# Interface edits in a minibinder against a putative 3-methyladenine DNA glycosylase

The target is a putative 3-methyladenine DNA glycosylase from the Bacteroidota/Chlorobiota group. Its site comprises a tyrosine-bearing turn between hydrophobic strand residues, a second loop carrying an aspartate, and basic side chains on nearby helices.

Target sequence: MTNRQKKTAPLVPFPERLDTSFYDRAEVVPVARELLGKILVTVFDGQRTAGRIVETEAYNGVIDRASHAWSGRRTRRTEVMFGPGGVAYVYLIYGIHHLFNVVTNRQDVPHAVLVRALEPLEGIPVMLKRTGKARLDDTLTRGPGNLSKAMGLHVAHTGTSLLGDEIFIADDGYRPRPGEIVATPRIGVDYAGEDAALPYRFYIKGNPYVSGSRRGAGSASGSAG

The starting binder is a helical protein of 92 residues: MSAWQEAVEELVDAFVAIVGTDEAREIAERVRKTMSIEALNEIFDVVREDPEAIRRMLEVVRELSEEYPLSSVEMMIEALEEMLREAEAREQ

Backbone model:
């Protein structure tokens, strides 16, 4: 503990879990950006899996046509979005992909952040088994459907507290530099009209797990490149 | 009518033609009336149960992606490709 003790407090010890104050915030866009570099952790059947969040999307509640809560729409499926921040919302799209969202803000403000990609850190053999993949490659946790399958996330996890032990987000002190964060339109929200163009998708530039990014070296591995 | 609405109309027409059941026609009606993700998911739930329907829908949606270069249509292709991989893994 040489000069570090005199200089600054260390970054949050790894793994520190994000608490209520992280999730209960008035603006969803800062939460979506700050989730970049955090670690999503799941523990199911005694098996821990973890990945660094490298891509997120913000859904800005009742004013956002891309949001399931657009115009105050409140259904059995979206009810969780109107609860307190710090809970999981997982929904099924196109018959097969589970999409993991972080509910934010205070009760009755239906903000959410979709986690779109992870860089795998722990439990890769478990992830490979869950996804049926033989070997680790960039596709394991690239994209919201893939990462949810790898992490064992399912619609039944909706309402699970992110302050508990089954599903949580940890902070090991990693921070992407501001110039590394790219903001673009969201993916898969073409139904949202003008709001499809809002720059509410955030990712770490150059990370191979980011969905939709092109890899110069492995372009032949993509289907159409 | 938006490109999204046009793509969905063609998808729905193909779904009814491929599956051909009263259930498929009822689902198609809900999708046309609501244009909701919830109703659209019902198409994929039915298609997932039949490997031949998966293959035929995948061909259709690939053609749609050439006409309507929308990220939502690309996501549908990814979903159908995953369904097909699962179906092929179950075959022995």
């Amino acid at each position: 503990m040489t000069n570090r003790q005199k200089k600054t407090a260390p970054l949050v010890p790894f793994p520190e879990r994000l608490d209520t104050s992280f999730y209960d915030r008035a603006e969803v866009v800062p939460v979506a950006r700050e989730l970049l570099g955090k670690i999503l952790v799941t523990v199911f059947d005694g098996q821990r899996t973890a990945g660094r969040i490298v891509e997120t999307e913000a859904y800005n509640g009742v004013i956002d046509r891309a949001s399931h809560a657009w115009s105050g729409r409140r259904t059995r499926r979206t009810e969780v979005m109107f609860g307190p921040g710090g809970v999981a919302y997982v929904y099924l799209i196109y018959g097969i992909h589970h999409l993991f969202n972080v509910v934010t803000n205070r009760q009755d403000v239906p903000h959410a952040v979709l986690v779109r990609a992870l860089e795998p850190l722990e439990g890769i053999p478990v992830m490979l088994k869950r996804t049926g993949k033989a070997r680790l490659d960039d596709t394991l946790t690239r994209g919201p459907g893939n990462l949810s399958k790898a992490m064992g996330l399912h619609v039944a996890h909706t309402g699970t507290s992110l302050l508990g032990d089954e599903i949580f987000i940890a902070d090991d002190g990693y921070r992407p530099r501001p110039g590394e964060i790219v903001a673009t339109p969201r993916i898969g929200v073409d139904y949202a009209g003008e709001d499809a163009a809002l720059p509410y998708r955030f990712y770490i530039k150059g990370n191979p797990y980011v969905s939709g990014s092109r890899r110069g070296a492995g372009s032949a591995s993509g289907s159409a490149g | 009518m938006s490109a999204w609405q046009e793509a969905v109309e063609e998808l729905v027409d193909a779904f009814v033609a491929i599956v051909g059941t009263d259930e498929a026609r009822e689902i198609a009606e809900r999708v046309r009336k609501t244009m909701s993700i919830e109703a659209l998911n019902e198409i994929f739930d039915v298609v997932r149960e039949d490997p031949e329907a998966i293959r035929r829908m995948l061909e259709v949606v690939r053609e749609l992606s050439e006409e309507y270069p929308l990220s939502s249509v690309e996501m549908m292709i990814e979903a159908l490709e995953e369904m097909l991989r699962e179906a092929e893994a179950r075959e022995q």

All structures and effects on binding come from computational prediction and should be read as plausible estimates, not measurements. Each design is made from, and compared with, the best so far, called the reference. Edited residues always belong to the binder.

## Glu38Asp, Leu70Lys and Met75Arg

Glu38 in helix 3 forms a salt bridge with target Arg77, loop residue Leu70 lies against target Asp190, and Met75 in helix 5 contacts target Tyr94, Ile187 and Gly188. Following these edits, the binder is predicted to bind far more weakly. It cannot be placed reliably. Burying a charge at position 75 is a plausible cause, although that edit is not tested alone.

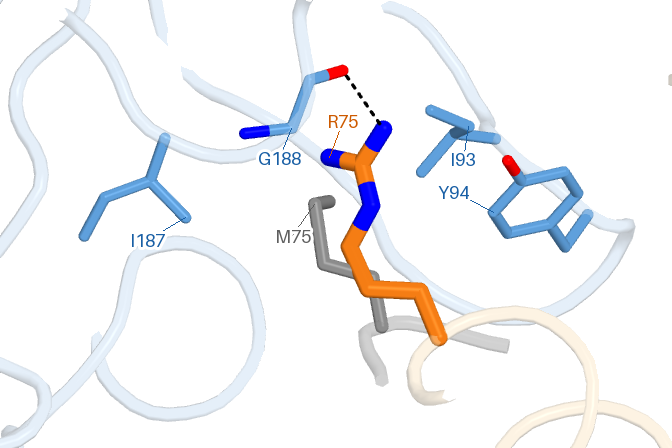
Met75Arg, with the old side chain in gray, the new in orange, and target Ile93, Tyr94, Ile187 and Gly188 in blue. In every panel, a dashed line is a polar contact in that particular model; some don't hold up in repeat predictions, and the text doesn't count them.

## Glu38Asp and Ser72Gln

The acid facing target Arg77 is again shortened, now alongside an edit to Ser72 in helix 5, which hydrogen-bonds to target Gly188 and Asp190. The substitutions enhance predicted affinity, and this design becomes the reference. Asp38 keeps the salt bridge, while Gln72 bonds to the Gly188 backbone but releases Asp190. Binder Met75 gains a backbone hydrogen bond to target His97, and binder Ala79 meets target Ile96. Closer seating of helix 5 against these strand residues may outweigh the contacts lost.

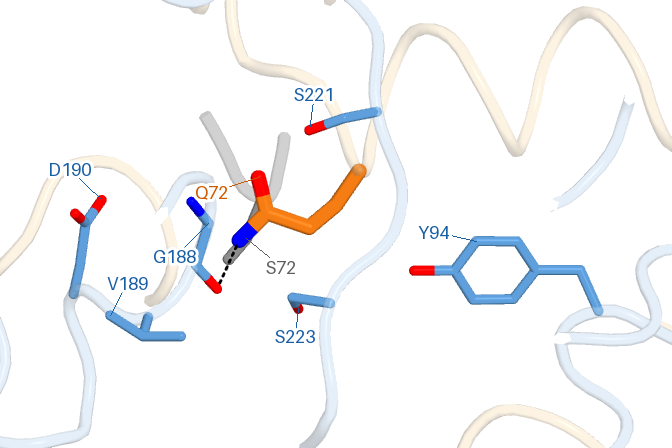
Ser72Gln beside target Tyr94, Gly188, Val189 and Asp190.

## Glu9Leu, Ala17Glu and Ser71Asp

Glu9 and Ala17 in helix 1 make no lasting contact, and Ser71 in helix 5 grazes target Ile187 and Gly188. Assessed for binding, the variant is predicted to be stronger than the reference, and replaces it. Asp71 only brushes Ile187 and the other new residues stay unengaged, so the contacts do not explain the gain.

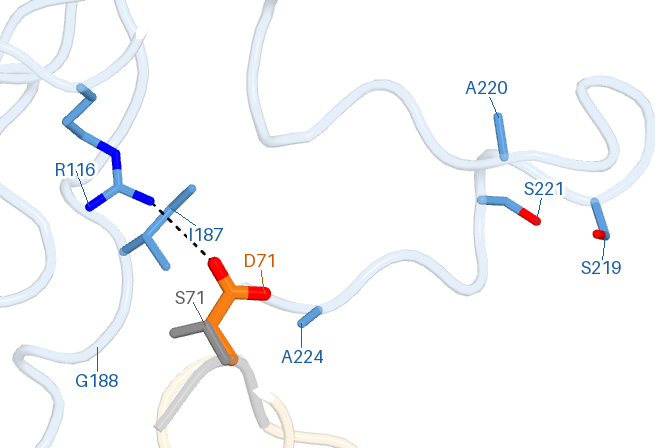
Ser71Asp near target Arg116, Ile187 and Gly188.

## Asp50Asn, Glu67Lys, Ile77Val and Glu78Ser

Asp50 (loop), Glu67 (helix 4) and Ile77 (helix 5) lie outside the interface, while neighbouring Glu78 just reaches target His97. Relative to the reference, this design is expected to bind better, and all its edits are carried forward. Ser78 hydrogen-bonds to His97. A short hydroxyl side chain may suit that spacing better than a long acid, though the other edits could contribute.

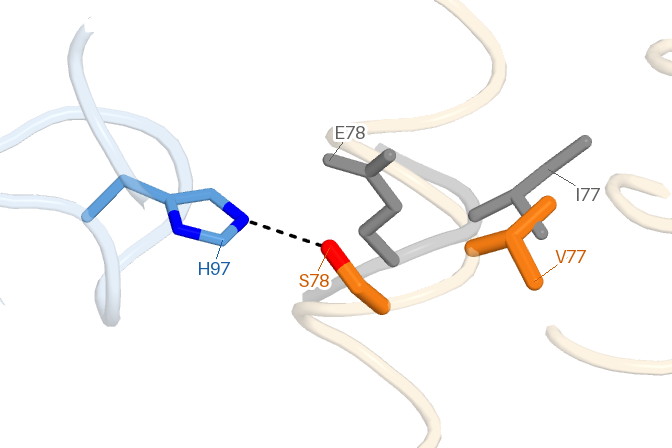
Glu78Ser and Ile77Val with target His97.

## Met35Lys, Asn41Ile and Asp71Trp

Asn41 in helix 3 hydrogen-bonds to the backbone of target Leu92 and Tyr94 and rests against Ile93. Asp71 skims target Arg116, Ile187, Ser211 and Gly212, and loop residue Met35 has no regular partner. Following these edits, predicted binding is far weaker, with no dependable arrangement of the complex. An isoleucine side chain cannot replace the amide's hydrogen bonds, and tryptophan may crowd its surroundings.

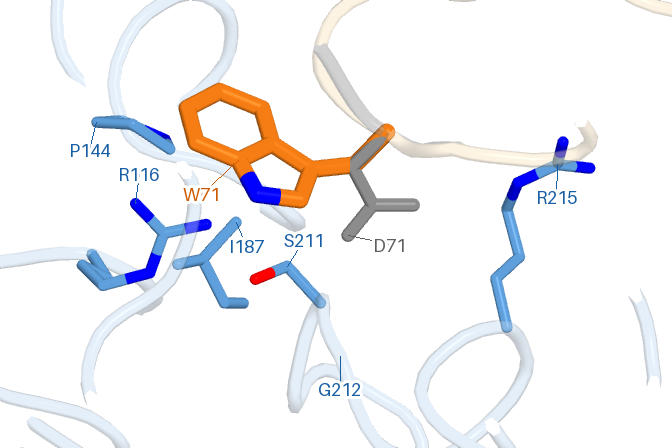
Asp71Trp, laid onto the earlier design's pose, among target Arg116, Ile187, Ser211 and Gly212.

## Trp4Arg, Asn41Val and Glu86Leu

Trp4 in helix 1 leans on target Asp190, Asn41 holds the backbone of the target turn, and Glu86 in helix 5 grazes target Ile96. The substitutions greatly reduce predicted affinity, and the binder's position becomes uncertain. Valine, like isoleucine, lacks side-chain hydrogen bonding, though losing the tryptophan ring may also matter.

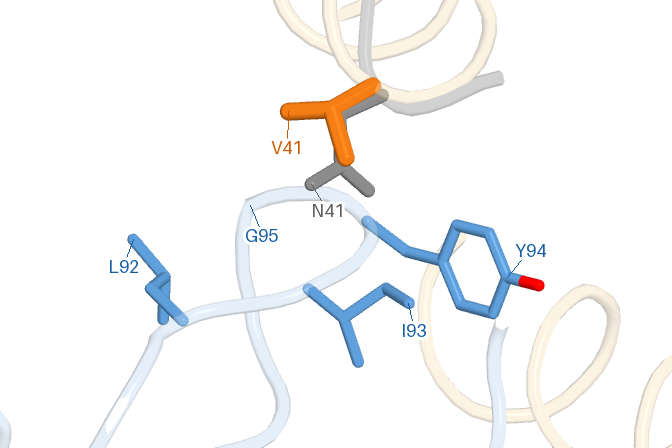
Asn41Val beside target Leu92, Ile93, Tyr94 and Gly95.

## Ser2Gly, Asn41Tyr, Ser65His and Glu74Trp

Ser2, near the binder's amino terminus, hydrogen-bonds to target Asp190, as Asn41 does to the target turn. Ser65 (helix 4) and Glu74 (helix 5) make no persistent contact. The variant is computed to bind much less strongly than the reference, and no credible placement emerges. Tyrosine is probably too long to reproduce the asparagine's bonds, and glycine removes the hydroxyl at position 2.

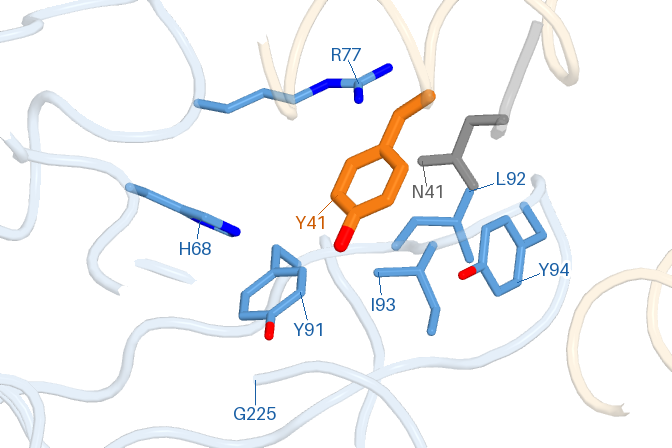
Asn41Tyr among target His68, Arg77, Tyr91, Leu92, Ile93 and Tyr94.

## Gln72Ser and Ser78Glu

Both edits restore starting residues: Gln72 currently contacts target Gly188, and Ser78 bonds to target His97. Relative to the reference, the design is predicted to bind worse. The binder shifts, with Ser72 regaining hydrogen bonds to target Asp190 and Glu78 pairing with target Arg214. Meanwhile binder Met75 and Ala79 lose target His97 and Ile96, respectively, which suggests that the strand contacts are worth more than the new polar ones.

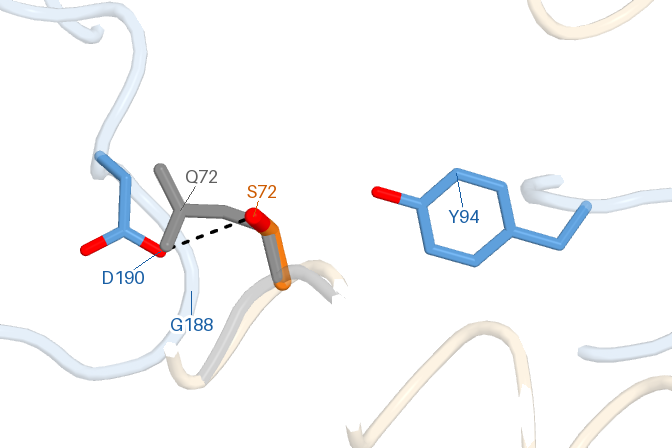
Gln72Ser, with the old binder laid onto the new pose, near target Tyr94, Gly188 and Asp190.

## Ala3Lys, Gln72Thr, Met76Gln and Met83Leu

In helix 5, Gln72 meets target Gly188, Met76 meets target Tyr94, and Met83 covers target Gly95 and Ile96. Ala3 in helix 1 is unengaged. Following these edits, modelled binding is weaker. Thr72 only grazes Tyr94, Gln76 keeps its Tyr94 contact and adds a hydrogen bond, and Leu83 retains Ile96 alone. The shorter reach at positions 72 and 83 may cost more than that bond returns.

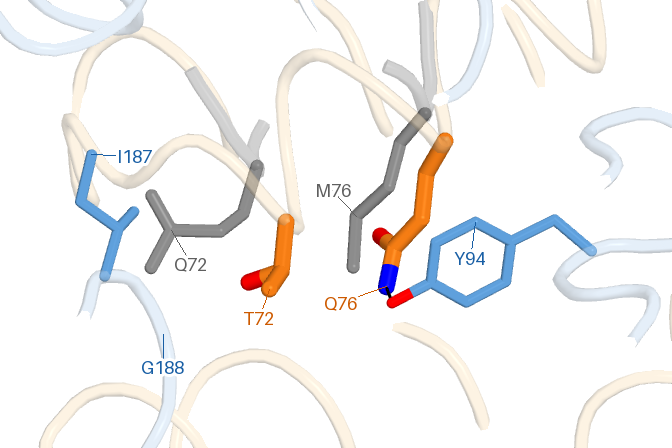
Gln72Thr and Met76Gln with target Tyr94, Ile187 and Gly188.

## Asn41His, Leu70Ile and Gln72Glu

Asn41 bonds to target Leu92 and Tyr94, Gln72 sits against target Gly188, and Leu70 has no consistent partner in the reference. The substitutions sharply reduce predicted affinity. His41 bonds to the backbone of target Tyr94 and Gly95, giving up Leu92. Glu72 leaves Gly188 for target Ile187 and a salt bridge with target Arg116, while Ile70 brushes target Ser213. The location of the polar bonds seems to matter more than their mere presence.

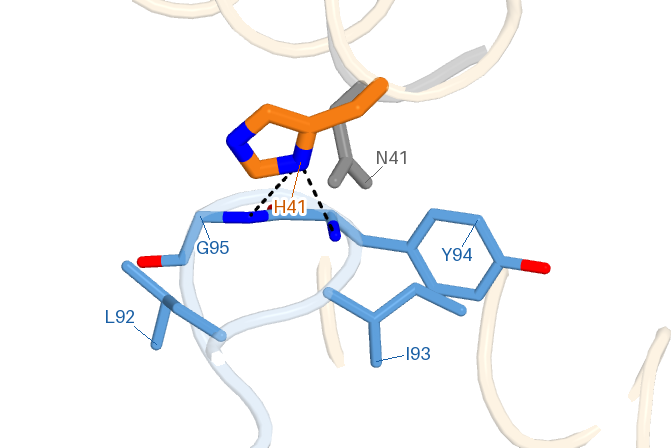
Asn41His beside target Leu92, Ile93, Tyr94 and Gly95.

## Arg48Gln, Pro69Tyr, Glu74Trp and Ser78Asn

Arg48 in helix 3 hydrogen-bonds to the backbone of target Gly95, and Ser78 to target His97. Loop residue Pro69 skims target Arg215, and Glu74 is free. The variant is expected to bind less strongly than the reference. Gln48 and Asn78 keep only faint contacts, Tyr69 meets target Ser223, and Trp74 finds no partner. The lost hydrogen bonds are a likely cause.

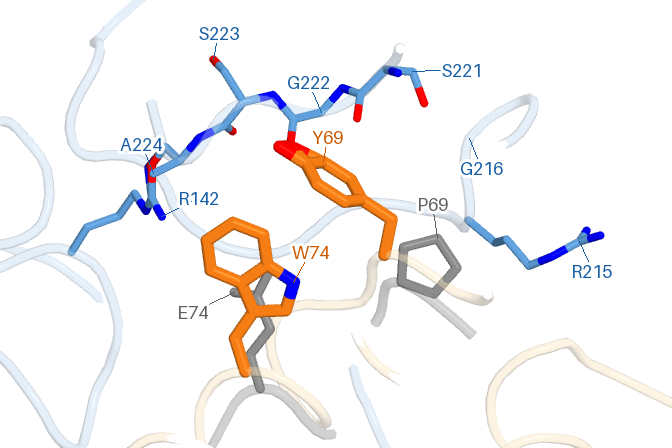
Pro69Tyr and Glu74Trp near target Arg142, Arg215 and Ser223.

## Asn41Phe, Pro69Lys and Glu74Trp

Asn41 grips the target turn, whereas Pro69 lightly touches target Arg215 and Glu74 is outside the interface. Relative to the reference, predicted binding is far worse, and the complex has no trustworthy geometry. Phenylalanine probably puts a bulky nonpolar ring against backbone groups that need hydrogen-bond partners.

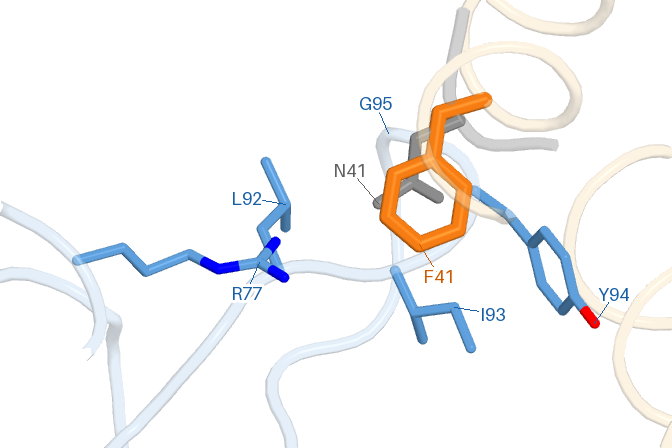
Asn41Phe among target Arg77, Leu92, Ile93, Tyr94 and Gly95.

## Leu70Pro and Ser78Glu

Leu70 makes no sustained contact, and Ser78 bonds to target His97. Following these edits, the binder is predicted to bind more weakly. Pro70 remains unengaged, and Glu78 merely brushes target His97 and Asn146, although binder Leu40 and Ala79 gain contact with target Tyr94. This again points to the serine's hydrogen bond, but proline could also strain the loop.

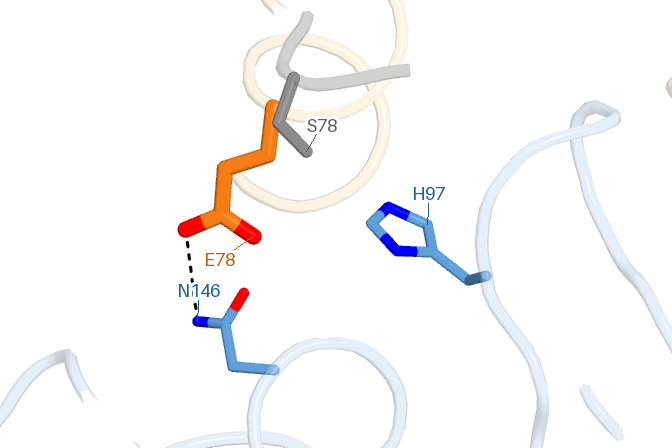
Ser78Glu with target His97 and Asn146.

## Trp4Lys, Met35Trp, Phe44Leu and Arg48Ile

Trp4 contacts target Asp190, Phe44 in helix 3 lies against target Tyr94, and Arg48 bonds to target Gly95; Met35 is unengaged. The substitutions greatly reduce computed affinity, leaving no reliable binding mode. Removing aromatic surface together with a hydrogen-bond donor may be responsible, but the contributions cannot be separated.

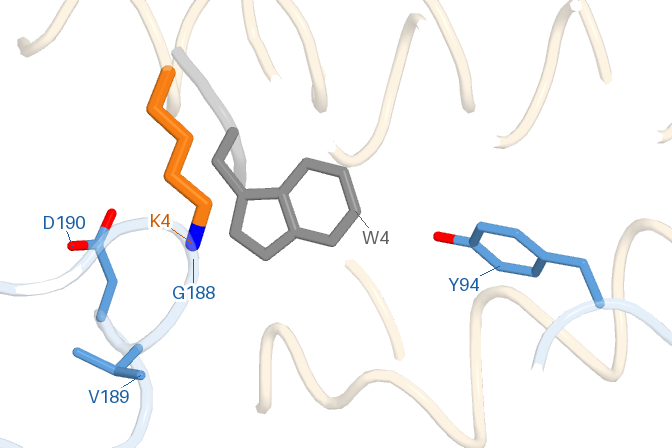
Trp4Lys near target Tyr94, Gly188, Val189 and Asp190.

## Asp38Tyr, Phe44Val, Gln72Tyr and Met75Thr

Asp38 pairs with target Arg77, Phe44 meets target Tyr94, Gln72 meets target Gly188, and Met75 spans target Ile93, Tyr94 and His97. The variant is predicted to bind far less strongly than the reference, and its placement is unresolved. Tyrosine cannot keep the salt bridge, and the short valine and threonine probably leave Tyr94 poorly covered.

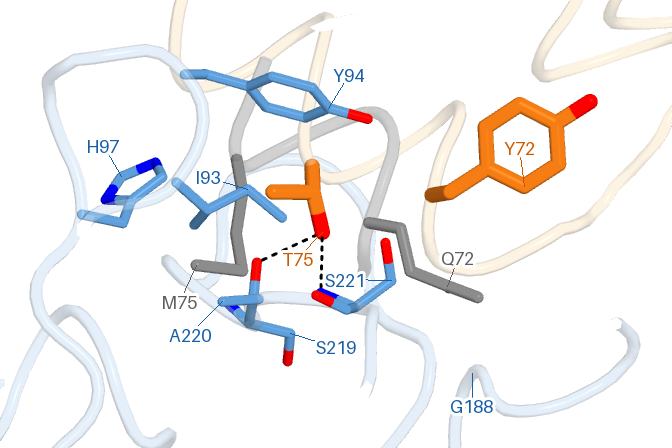
Met75Thr and Gln72Tyr with target Ile93, Tyr94, His97 and Gly188.

## The final design and what the target favors

The best design carries Glu9Leu, Ala17Glu, Glu38Asp, Asp50Asn, Glu67Lys, Ser71Asp, Ser72Gln, Ile77Val and Glu78Ser. It is predicted to bind far better than the start, with a confidently modelled interface.

Final sequence: MSAWQEAVLELVDAFVEIVGTDEAREIAERVRKTMSIDALNEIFDVVRENPEAIRRMLEVVRELSEKYPLDQVEMMVSALEEMLREAEAREQ

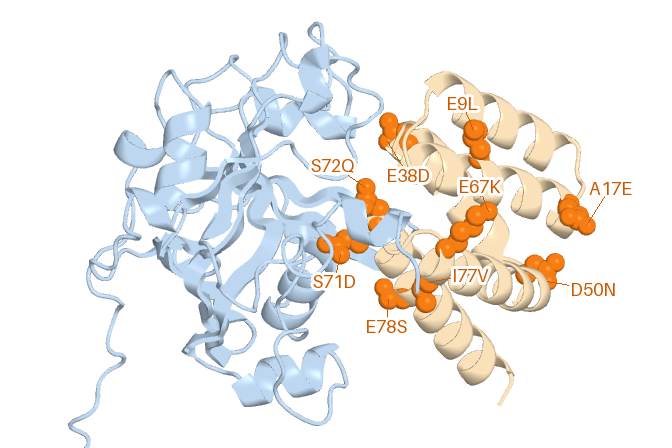
The final complex, with the target in pale blue, the binder in pale orange and side chains that differ from the start as orange spheres.

The predictions favor a binder whose helices 3 and 5 enclose the target segment from Leu92 to His97. Binder Ile37, Phe44, Met75 and Met76 supply nonpolar surface around target Ile93 and Tyr94, while binder Ala79 and Met83 cover target Ile96.

The favored polar side chains have the right reach: asparagine at 41 and arginine at 48 for the backbone of the target turn, serine at 78 for target His97, and glutamine at 72 beside target Gly188. At the edges, acids at 38 and 82 pair with target Arg77 and Lys149, and binder Ser2 and Trp4 meet target Asp190.

The predictions most consistently disfavor replacing binder Asn41, since every design with a branched nonpolar or aromatic residue there fares far worse. They also disfavor designs with a charged or short residue at 75, a smaller one at 44, a basic one at 4, or a longer one at 78. Because edits always come in groups, these preferences remain inferences.